Designing an antibody Fv against the delta subunit of Acidocella malonate decarboxylase

This site asks a binder to handle two kinds of chemistry at once. One part is a set of strands where hydrophobic side chains lie among acids and other polar groups, so covering the greasy surface also means finding partners for its polar neighbours. The rest is mostly loop, with glycines, prolines, arginines and exposed backbone. The structures here are all models, so read every effect on binding as computed rather than measured.

The target is the delta subunit of malonate decarboxylase from Acidocella: MEQFQIRIEPARPAPGGRRLASLGVNASGNLELLVERSLPPGEAVFDIATAATGFRDLWEAVISDLCARLPVGGLHFSINDGGARPDVVGLRLMQGAALMEQPA

The starting Fv is: VH: QVQLQESGPGLVKPSETLSLTCTVSGGSIGIYSLSWIRQPPGKGLEWIGYINSLGFARYNPSLKSRVTISVDTAKNQFSLNLNSVTAADTAVYYCARGSTVNLDNDVFEYEFAVWGQGTPVTVSS VL: DIVMTQSPLSLPVTPGEPASMSCRSSQSLEDEGGYSLLDWYLQKPGQSPQLLIYLASNRFSGVSDRFSGSGSGTNFTLKISRVEAEDVGVYYCMQSFILPYTFGPGTKVDIK

Predicted complex (target, then binder):
Amino acid sequence: MEQFQIRIEPARPAPGGRRLASLGVNASGNLELLVERSLPPGEAVFDIATAATGFRDLWEAVISDLCARLPVGGLHFSINDGGARPDVVGLRLMQGAALMEQPA
Amino acid sequence: QVQLQESGPGLVKPSETLSLTCTVSGGSIGIYSLSWIRQPPGKGLEWIGYINSLGFARYNPSLKSRVTISVDTAKNQFSLNLNSVTAADTAVYYCARGSTVNLDNDVFEYEFAVWGQGTPVTVSS
Amino acid sequence: DIVMTQSPLSLPVTPGEPASMSCRSSQSLEDEGGYSLLDWYLQKPGQSPQLLIYLASNRFSGVSDRFSGSGSGTNFTLKISRVEAEDVGVYYCMQSFILPYTFGPGTKVDIK
């Protein structure tokens, strides 16, 4: 079990009014995610607890790619990962960001 | 009805660790934010931090290096540890649980919907 | 950190009369949905704080309709239409827009 934080600054402000969203399940090959709108709009934070040790650089790559495509500023992502593959990680994070873009 | 109760020693020596537990009855802790707040004698309120429903904590930067918040879902409890205390840490310590409300089809969280009674802690030789 | 200020710090009141107090934030508390993330709490003597108003203007469950909140952005007001003896205590505003969450210094309401 490994736990770490990835901070993205600058980040484009996430649109929408939703303050809280959750999805997924902490099971083998999957992850559960909580997204909170609680940060200044120019930064995003990803807290990760993962069953797969030694992959911090991969997490940074996936998250940097996400933040280049999607405005996530102001959002705090909390991630309990059961060993999801990068494509599942990317999908779950995009789903979380999309939920937060919905109107308040 | 959800009730929160703080427990722990009322007197802590300087440089030691303050340890408090909040016990939640009549409701769940697993899906809400769980917070600690303190109030020095005759002064206002200071947010210490919270732990979210996935077990990730965020702390007031003024305390970040000294504070740990943790949860024990099996006991329906969450805890505060504050290291290296000084007289400045003398306060009444409150625990609080969030809740949610639907407004116009939106979901909002109130951070401190339910409060404990508070427990006084004195830091003294 | 968002700095919260309150005025007056001390508010002597007469039972049966209206009372009003204000809260200001050092930056806007308004989200993109138009909600201001500002709560009001009352701490009665010897008690823990209790939530009165959330999102600037919404009364929490069980709170008397004598209490009303208003304002947006950086300026907020709490009003009591007819003060009662049980309203004595310290009223705090608190922002939950950006971490760390911060409280104002409080307005102490007391009977004249």

Numbering runs sequentially along each chain. Residues marked heavy or light belong to the antibody. At the start, heavy CDR-H2 lies across the target's strands, while CDR-H3 and the light chain meet its loops.

The first mutant, light Glu32Asp/Leu37Ser, is predicted to bind better than the starting design. Both swaps are in CDR-L1. Light Glu32 rests on target Pro15 and hydrogen bonds to the backbone of target Gly16; the shorter Asp keeps that bond and settles against Gly16 itself. Light position 37 goes from nonpolar packing on target Arg19 to hydrogen bonding with it. Elsewhere, heavy Asp106 gains a salt bridge to target Arg18, and light Phe97 loses its backbone hydrogen bond to Arg19. Small polar groups plausibly suit this exposed loop, though the credit cannot be divided. Both swaps carry forward.

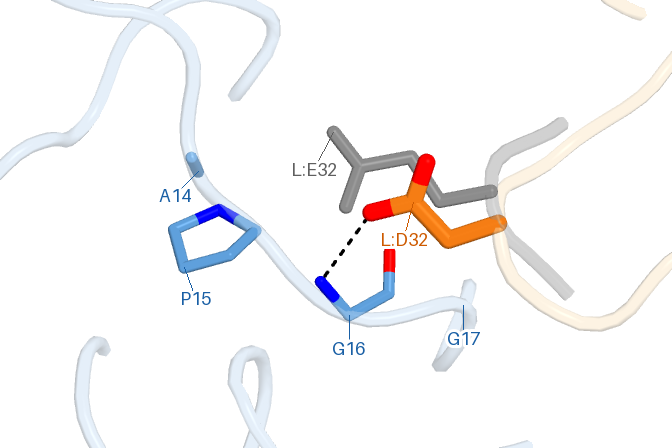
Light Glu32Asp beside target Ala14, Pro15, Gly16 and Gly17, with the old side chain gray, the new one orange and the target blue. Dashes in these pictures mark polar contacts in a single prediction; the text counts only contacts that most of the models share.

Heavy Ser33His, in CDR-H1, outperforms the best design so far in silico. The serine has no stable contact with the target, whereas histidine hydrogen bonds to target Glu36, already a partner of heavy Tyr50 and Asn52. The likely benefit is a donor long enough to reach a carboxylate that the antibody partly shields from water. Heavy Phe108 also comes to rest on target Ala104, while the new salt bridge to target Arg18 disappears. The histidine stays.

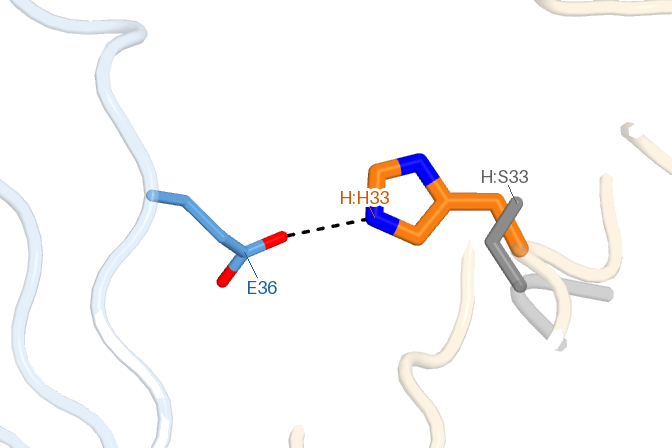
Heavy Ser33His with target Glu36.

Light Ile98Leu, in CDR-L3, is expected to be a weaker binder. Isoleucine lies against target Leu39 and Pro40, but leucine keeps only Leu39, and the mutant falls behind despite a new backbone hydrogen bond between light Tyr35 and target Arg19. The two side chains are isomers, so the position of the branch probably matters for fitting this loop. Isoleucine is retained.

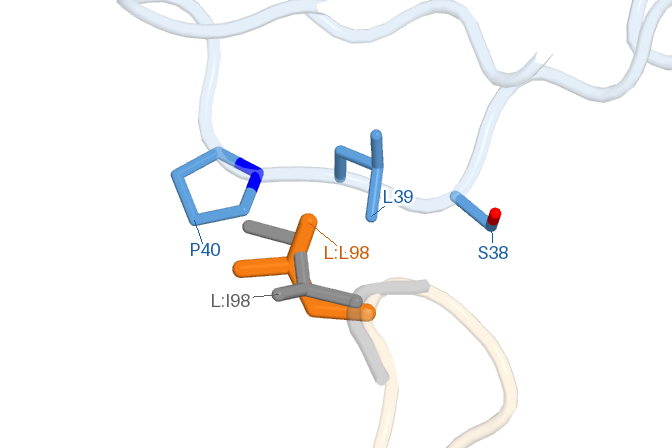
Light Ile98Leu with target Ser38, Leu39 and Pro40.

Heavy Tyr32His/Arg58Ser with light Tyr35Asp/Ile98Leu is strongly disfavored by the calculation. Heavy Arg58 forms a salt bridge with target Asp47 and both hydrogen bonds to and lies against target His76; serine only grazes His76. Light Tyr35 covers target Ala104, while Asp makes only glancing contact there and at Arg19. Heavy Phe108 loses Ala104 too. Heavy position 32 has no lasting contact either way, and light Leu98 this time reaches both target Leu39 and Pro40. The lost arginine and tyrosine contacts are plausible causes, but neither is isolated. None of these swaps is kept.

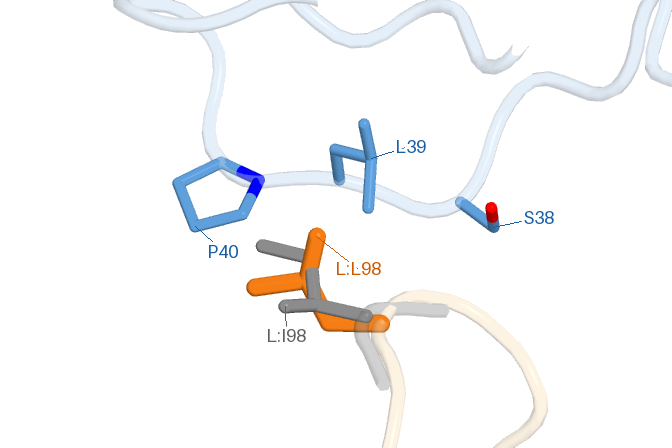
Light Ile98Leu, one of this mutant's swaps, with target Ser38, Leu39 and Pro40.

With heavy Phe108Arg, in CDR-H3, the antibody is predicted to bind better. The ring's contact with target Ala104 gives way to a hydrogen bond from arginine to the backbone of target Gly17. Light Ser96 and Phe97 also gain backbone hydrogen bonds to target Arg19, and Phe97 packs against it. A glycine-rich loop offers accessible carbonyls, so a long, flexible donor may suit it better than a ring and help the neighbouring loops settle. This becomes the best design so far.

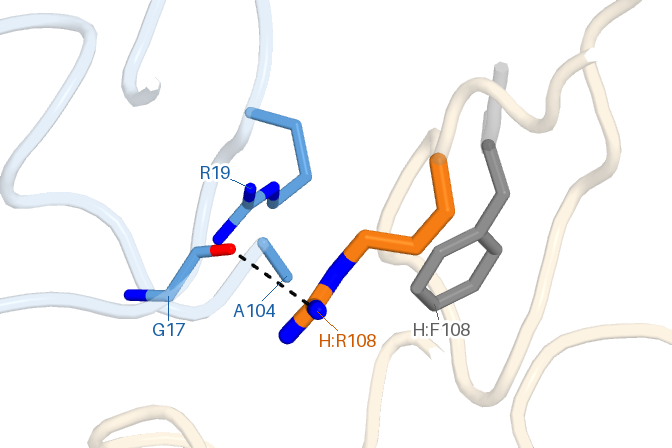
Heavy Phe108Arg with target Gly17, Arg19 and Ala104.

Light Leu99Phe, in CDR-L3, underperforms by a wide margin in silico. Both residues sit against target Ser38 and make a backbone-to-backbone hydrogen bond with it, and heavy Phe56 even adds contact with target Gln3. The contacts do not explain the drop, although a rigid ring may be too bulky here. Leucine remains.

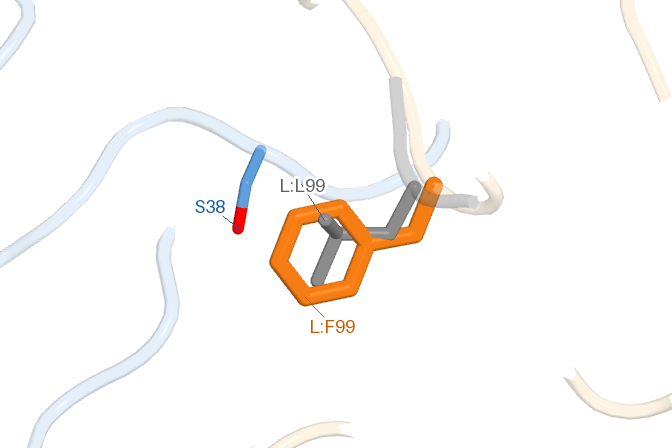
Light Leu99Phe with target Ser38.

Heavy Arg58Ser/Ser99Ile is predicted to bind worse. In the best design so far, heavy Arg58 forms salt bridges with target Glu36 and Asp47 and hydrogen bonds with His76 and Ser78. Serine is too short and uncharged to replace that network, and merely brushes His76. Heavy position 99, in CDR-H3, goes from no regular contact to a faint touch on target Leu20. Losing the arginine is the likelier cause, and the pair is dropped.

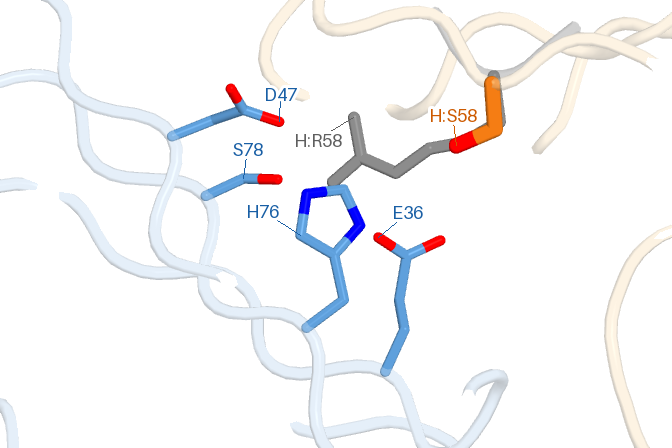
Heavy Arg58Ser with target Glu36, Asp47, His76 and Ser78.

Light Phe97Tyr leaves predicted binding about the same. Either aromatic residue lies against target Arg19 and keeps the backbone hydrogen bond to it. The added hydroxyl finds no target partner, which fits the neutral result. The design continues with phenylalanine.

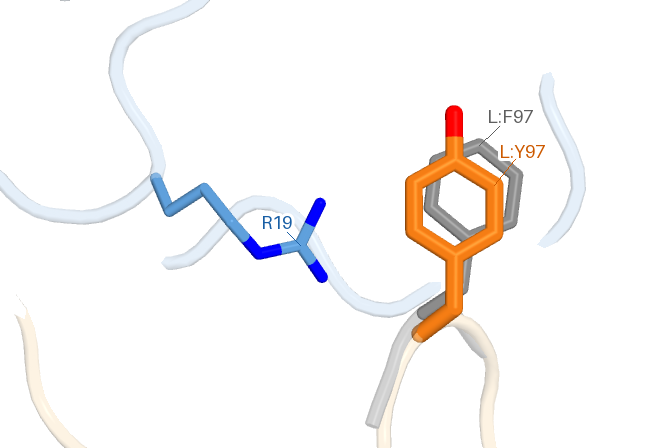
Light Phe97Tyr with target Arg19.

Heavy Asn105Gly/Asp106Asn/Val107Asp with light Gly33Asp is favored by the calculation. Light position 33, in CDR-L1, goes from skimming target Gly17 to packing against it. The CDR-H3 swaps add no direct contact: heavy 105 still only grazes target Ala104, heavy 106 loosens its contact with that residue, and heavy 107 remains without a steady partner. Heavy Tyr32, however, now rests on target Leu20. A change in CDR-H3 shape could contribute, as could extra negative charge near an arginine-bearing loop, but no single swap can claim the gain. All four carry forward.

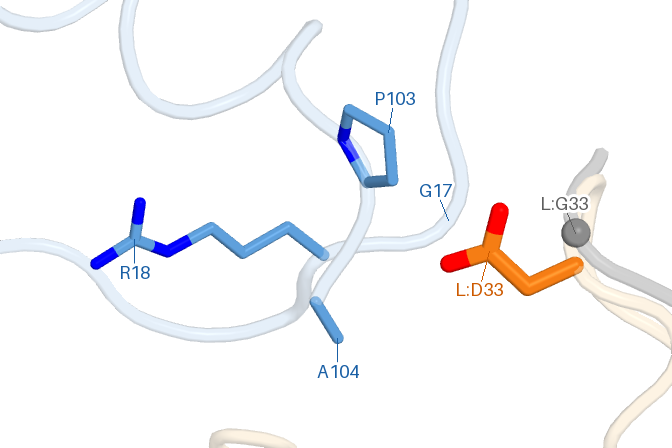
Light Gly33Asp with target Gly17, Arg18, Pro103 and Ala104.

Heavy Tyr32Val with light Asp33Tyr is expected to be a much weaker binder, and it docks in a different pose. Valine loses the tyrosine's contact with target Leu20, while the new light Tyr33 lies on target Gln102 instead of Gly17. Shrinking one side chain and enlarging the other may each disturb the fit, though the shifted pose makes the causes hard to separate. Both are discarded.

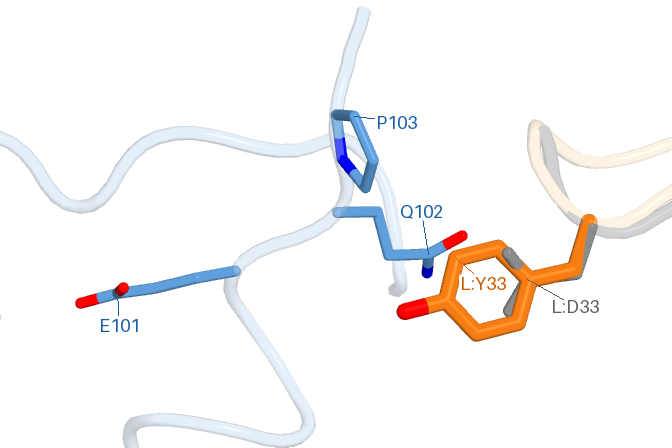
Light Asp33Tyr with target Glu101, Gln102 and Pro103, the old binder laid onto the new pose.

Heavy Asn52His/Phe56Pro/Tyr110Asn with light Ile98Leu is predicted to bind far worse, and the model cannot place it reliably. Before the swaps, heavy Asn52 touches target Leu34 and hydrogen bonds to Glu36 and Ser78. Heavy Phe56 spreads over target Asp47, Ile48, Ala49, Ser78, Ile79 and Asn80, and light Ile98 covers Leu39 and Pro40. Heavy Tyr110 has no persistent target contact. Proline removes a broad ring and restricts the CDR-H2 backbone, which makes it a suspect, but there are no trustworthy new contacts to check. The design is left as it was.

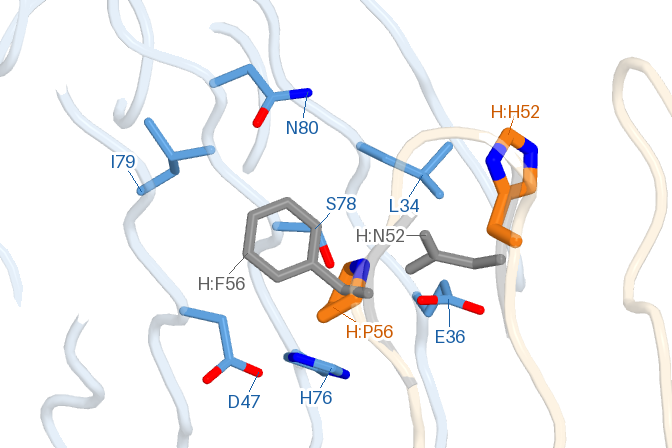
Heavy Phe56Pro and Asn52His, laid onto the earlier design's pose, with target Leu34, Glu36, Asp47, His76, Ser78, Ile79 and Asn80.

Light Leu99Phe, now tried on the updated design, is again heavily disfavored by the calculation. The backbone hydrogen bond to target Ser38 survives, but the packing against it is gone. Heavy Tyr32 also loses target Leu20, and heavy Arg108 loses its bond to target Gly17. A large drop in both backgrounds suggests that the ring fits poorly here, so leucine stays.

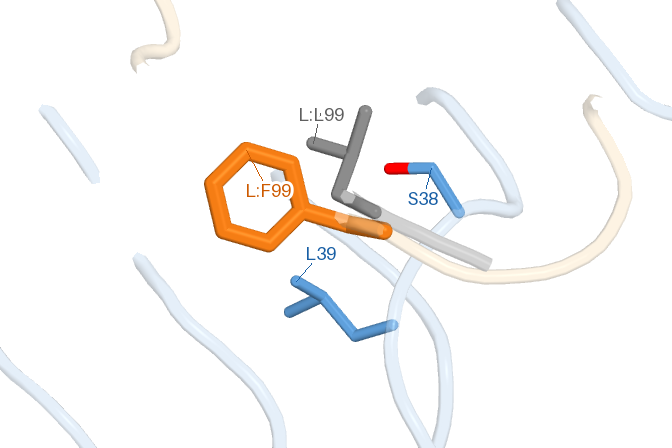
Light Leu99Phe with target Ser38 and Leu39.

On its own, heavy Phe56His underperforms severely in silico and yields no dependable pose. Histidine is still flat and aromatic, but it is smaller and more polar than the phenylalanine that spans target Asp47 to Ala49 and Ser78 to Asn80. This single swap suggests that the strands need a broad hydrophobic face, consistent with the proline mutant. Phenylalanine is kept.

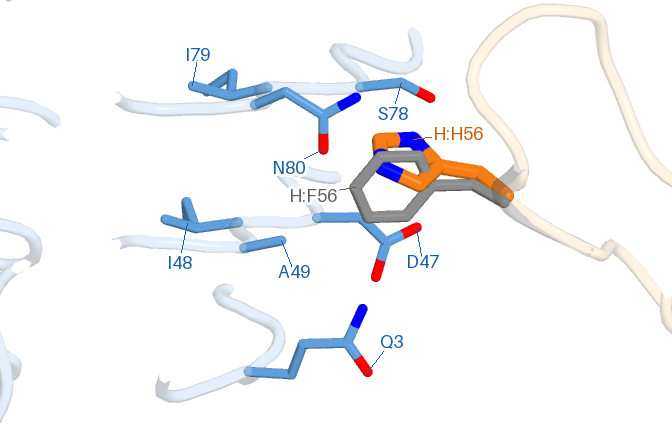
Heavy Phe56His, laid onto the earlier design's pose, with target Gln3, Asp47, Ile48, Ala49, Ser78, Ile79 and Asn80.

Heavy Leu54Lys/Arg58Thr/Asn106Asp with light Asp32Glu is expected to be a weaker binder. Heavy Lys54 gains a salt bridge to target Glu32 and keeps the backbone hydrogen bond to Asn80, but gives up leucine's packing on Leu33 and Ser78. Heavy Thr58 loses the arginine's bonds to target Asp47 and His76. Heavy 106 trades a faint contact with target Ala104 for one with Leu20, and light Glu32 meets target Gly16 just as Asp does. Elsewhere, light Asp33 gains a hydrogen bond to the backbone of target Ala104, but heavy Tyr32, Tyr50 and Arg108 lose their links to target Leu20, Glu36 and Gly17, respectively. The new polar contacts apparently do not repay these losses, and the swaps are not adopted.

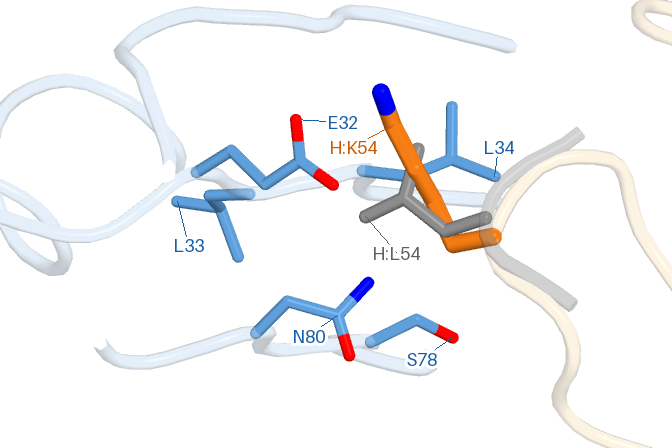
Heavy Leu54Lys with target Glu32, Leu33, Leu34, Ser78 and Asn80.

The best design overall carries heavy Ser33His/Asn105Gly/Asp106Asn/Val107Asp/Phe108Arg and light Glu32Asp/Gly33Asp/Leu37Ser. It is predicted to bind far better than the start, and its interface is modelled with confidence.

Its sequence is: VH: QVQLQESGPGLVKPSETLSLTCTVSGGSIGIYHLSWIRQPPGKGLEWIGYINSLGFARYNPSLKSRVTISVDTAKNQFSLNLNSVTAADTAVYYCARGSTVNLDGNDREYEFAVWGQGTPVTVSS VL: DIVMTQSPLSLPVTPGEPASMSCRSSQSLEDDDGYSSLDWYLQKPGQSPQLLIYLASNRFSGVSDRFSGSGSGTNFTLKISRVEAEDVGVYYCMQSFILPYTFGPGTKVDIK

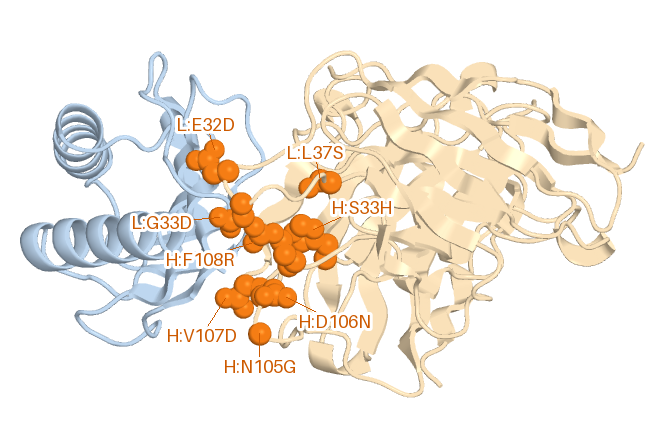
The final complex, with the target pale blue, the binder pale orange and the side chains that differ from the start as orange spheres.

On the target's strands, the predictions favor hydrophobic cover bordered by polar partners. That means a broad nonpolar ring at heavy 56, probably leucine at heavy 54, and hydrogen-bond donors at heavy 33, 50 and 52 around target Glu36. Arginine at heavy 58 serves target Asp47 and His76; every mutant that shortens it fares worse in the calculation, though always alongside other swaps.

On the loops, the predictions favor arginine at heavy 108 for the backbone of target Gly17 and, less certainly, aspartates at light 32 and 33 beside target Gly16 and Gly17. Heavy Tyr32, Val101 and Glu109 cover target Leu20. Light 97 accepts Phe or Tyr against target Arg19, while light Ile98 and Leu99 fit the stretch from target Ser38 to Pro40. The swaps to avoid are histidine at heavy 56, phenylalanine at light 99 and leucine at light 98, and it is worth being wary of any that trade established packing for a new salt bridge.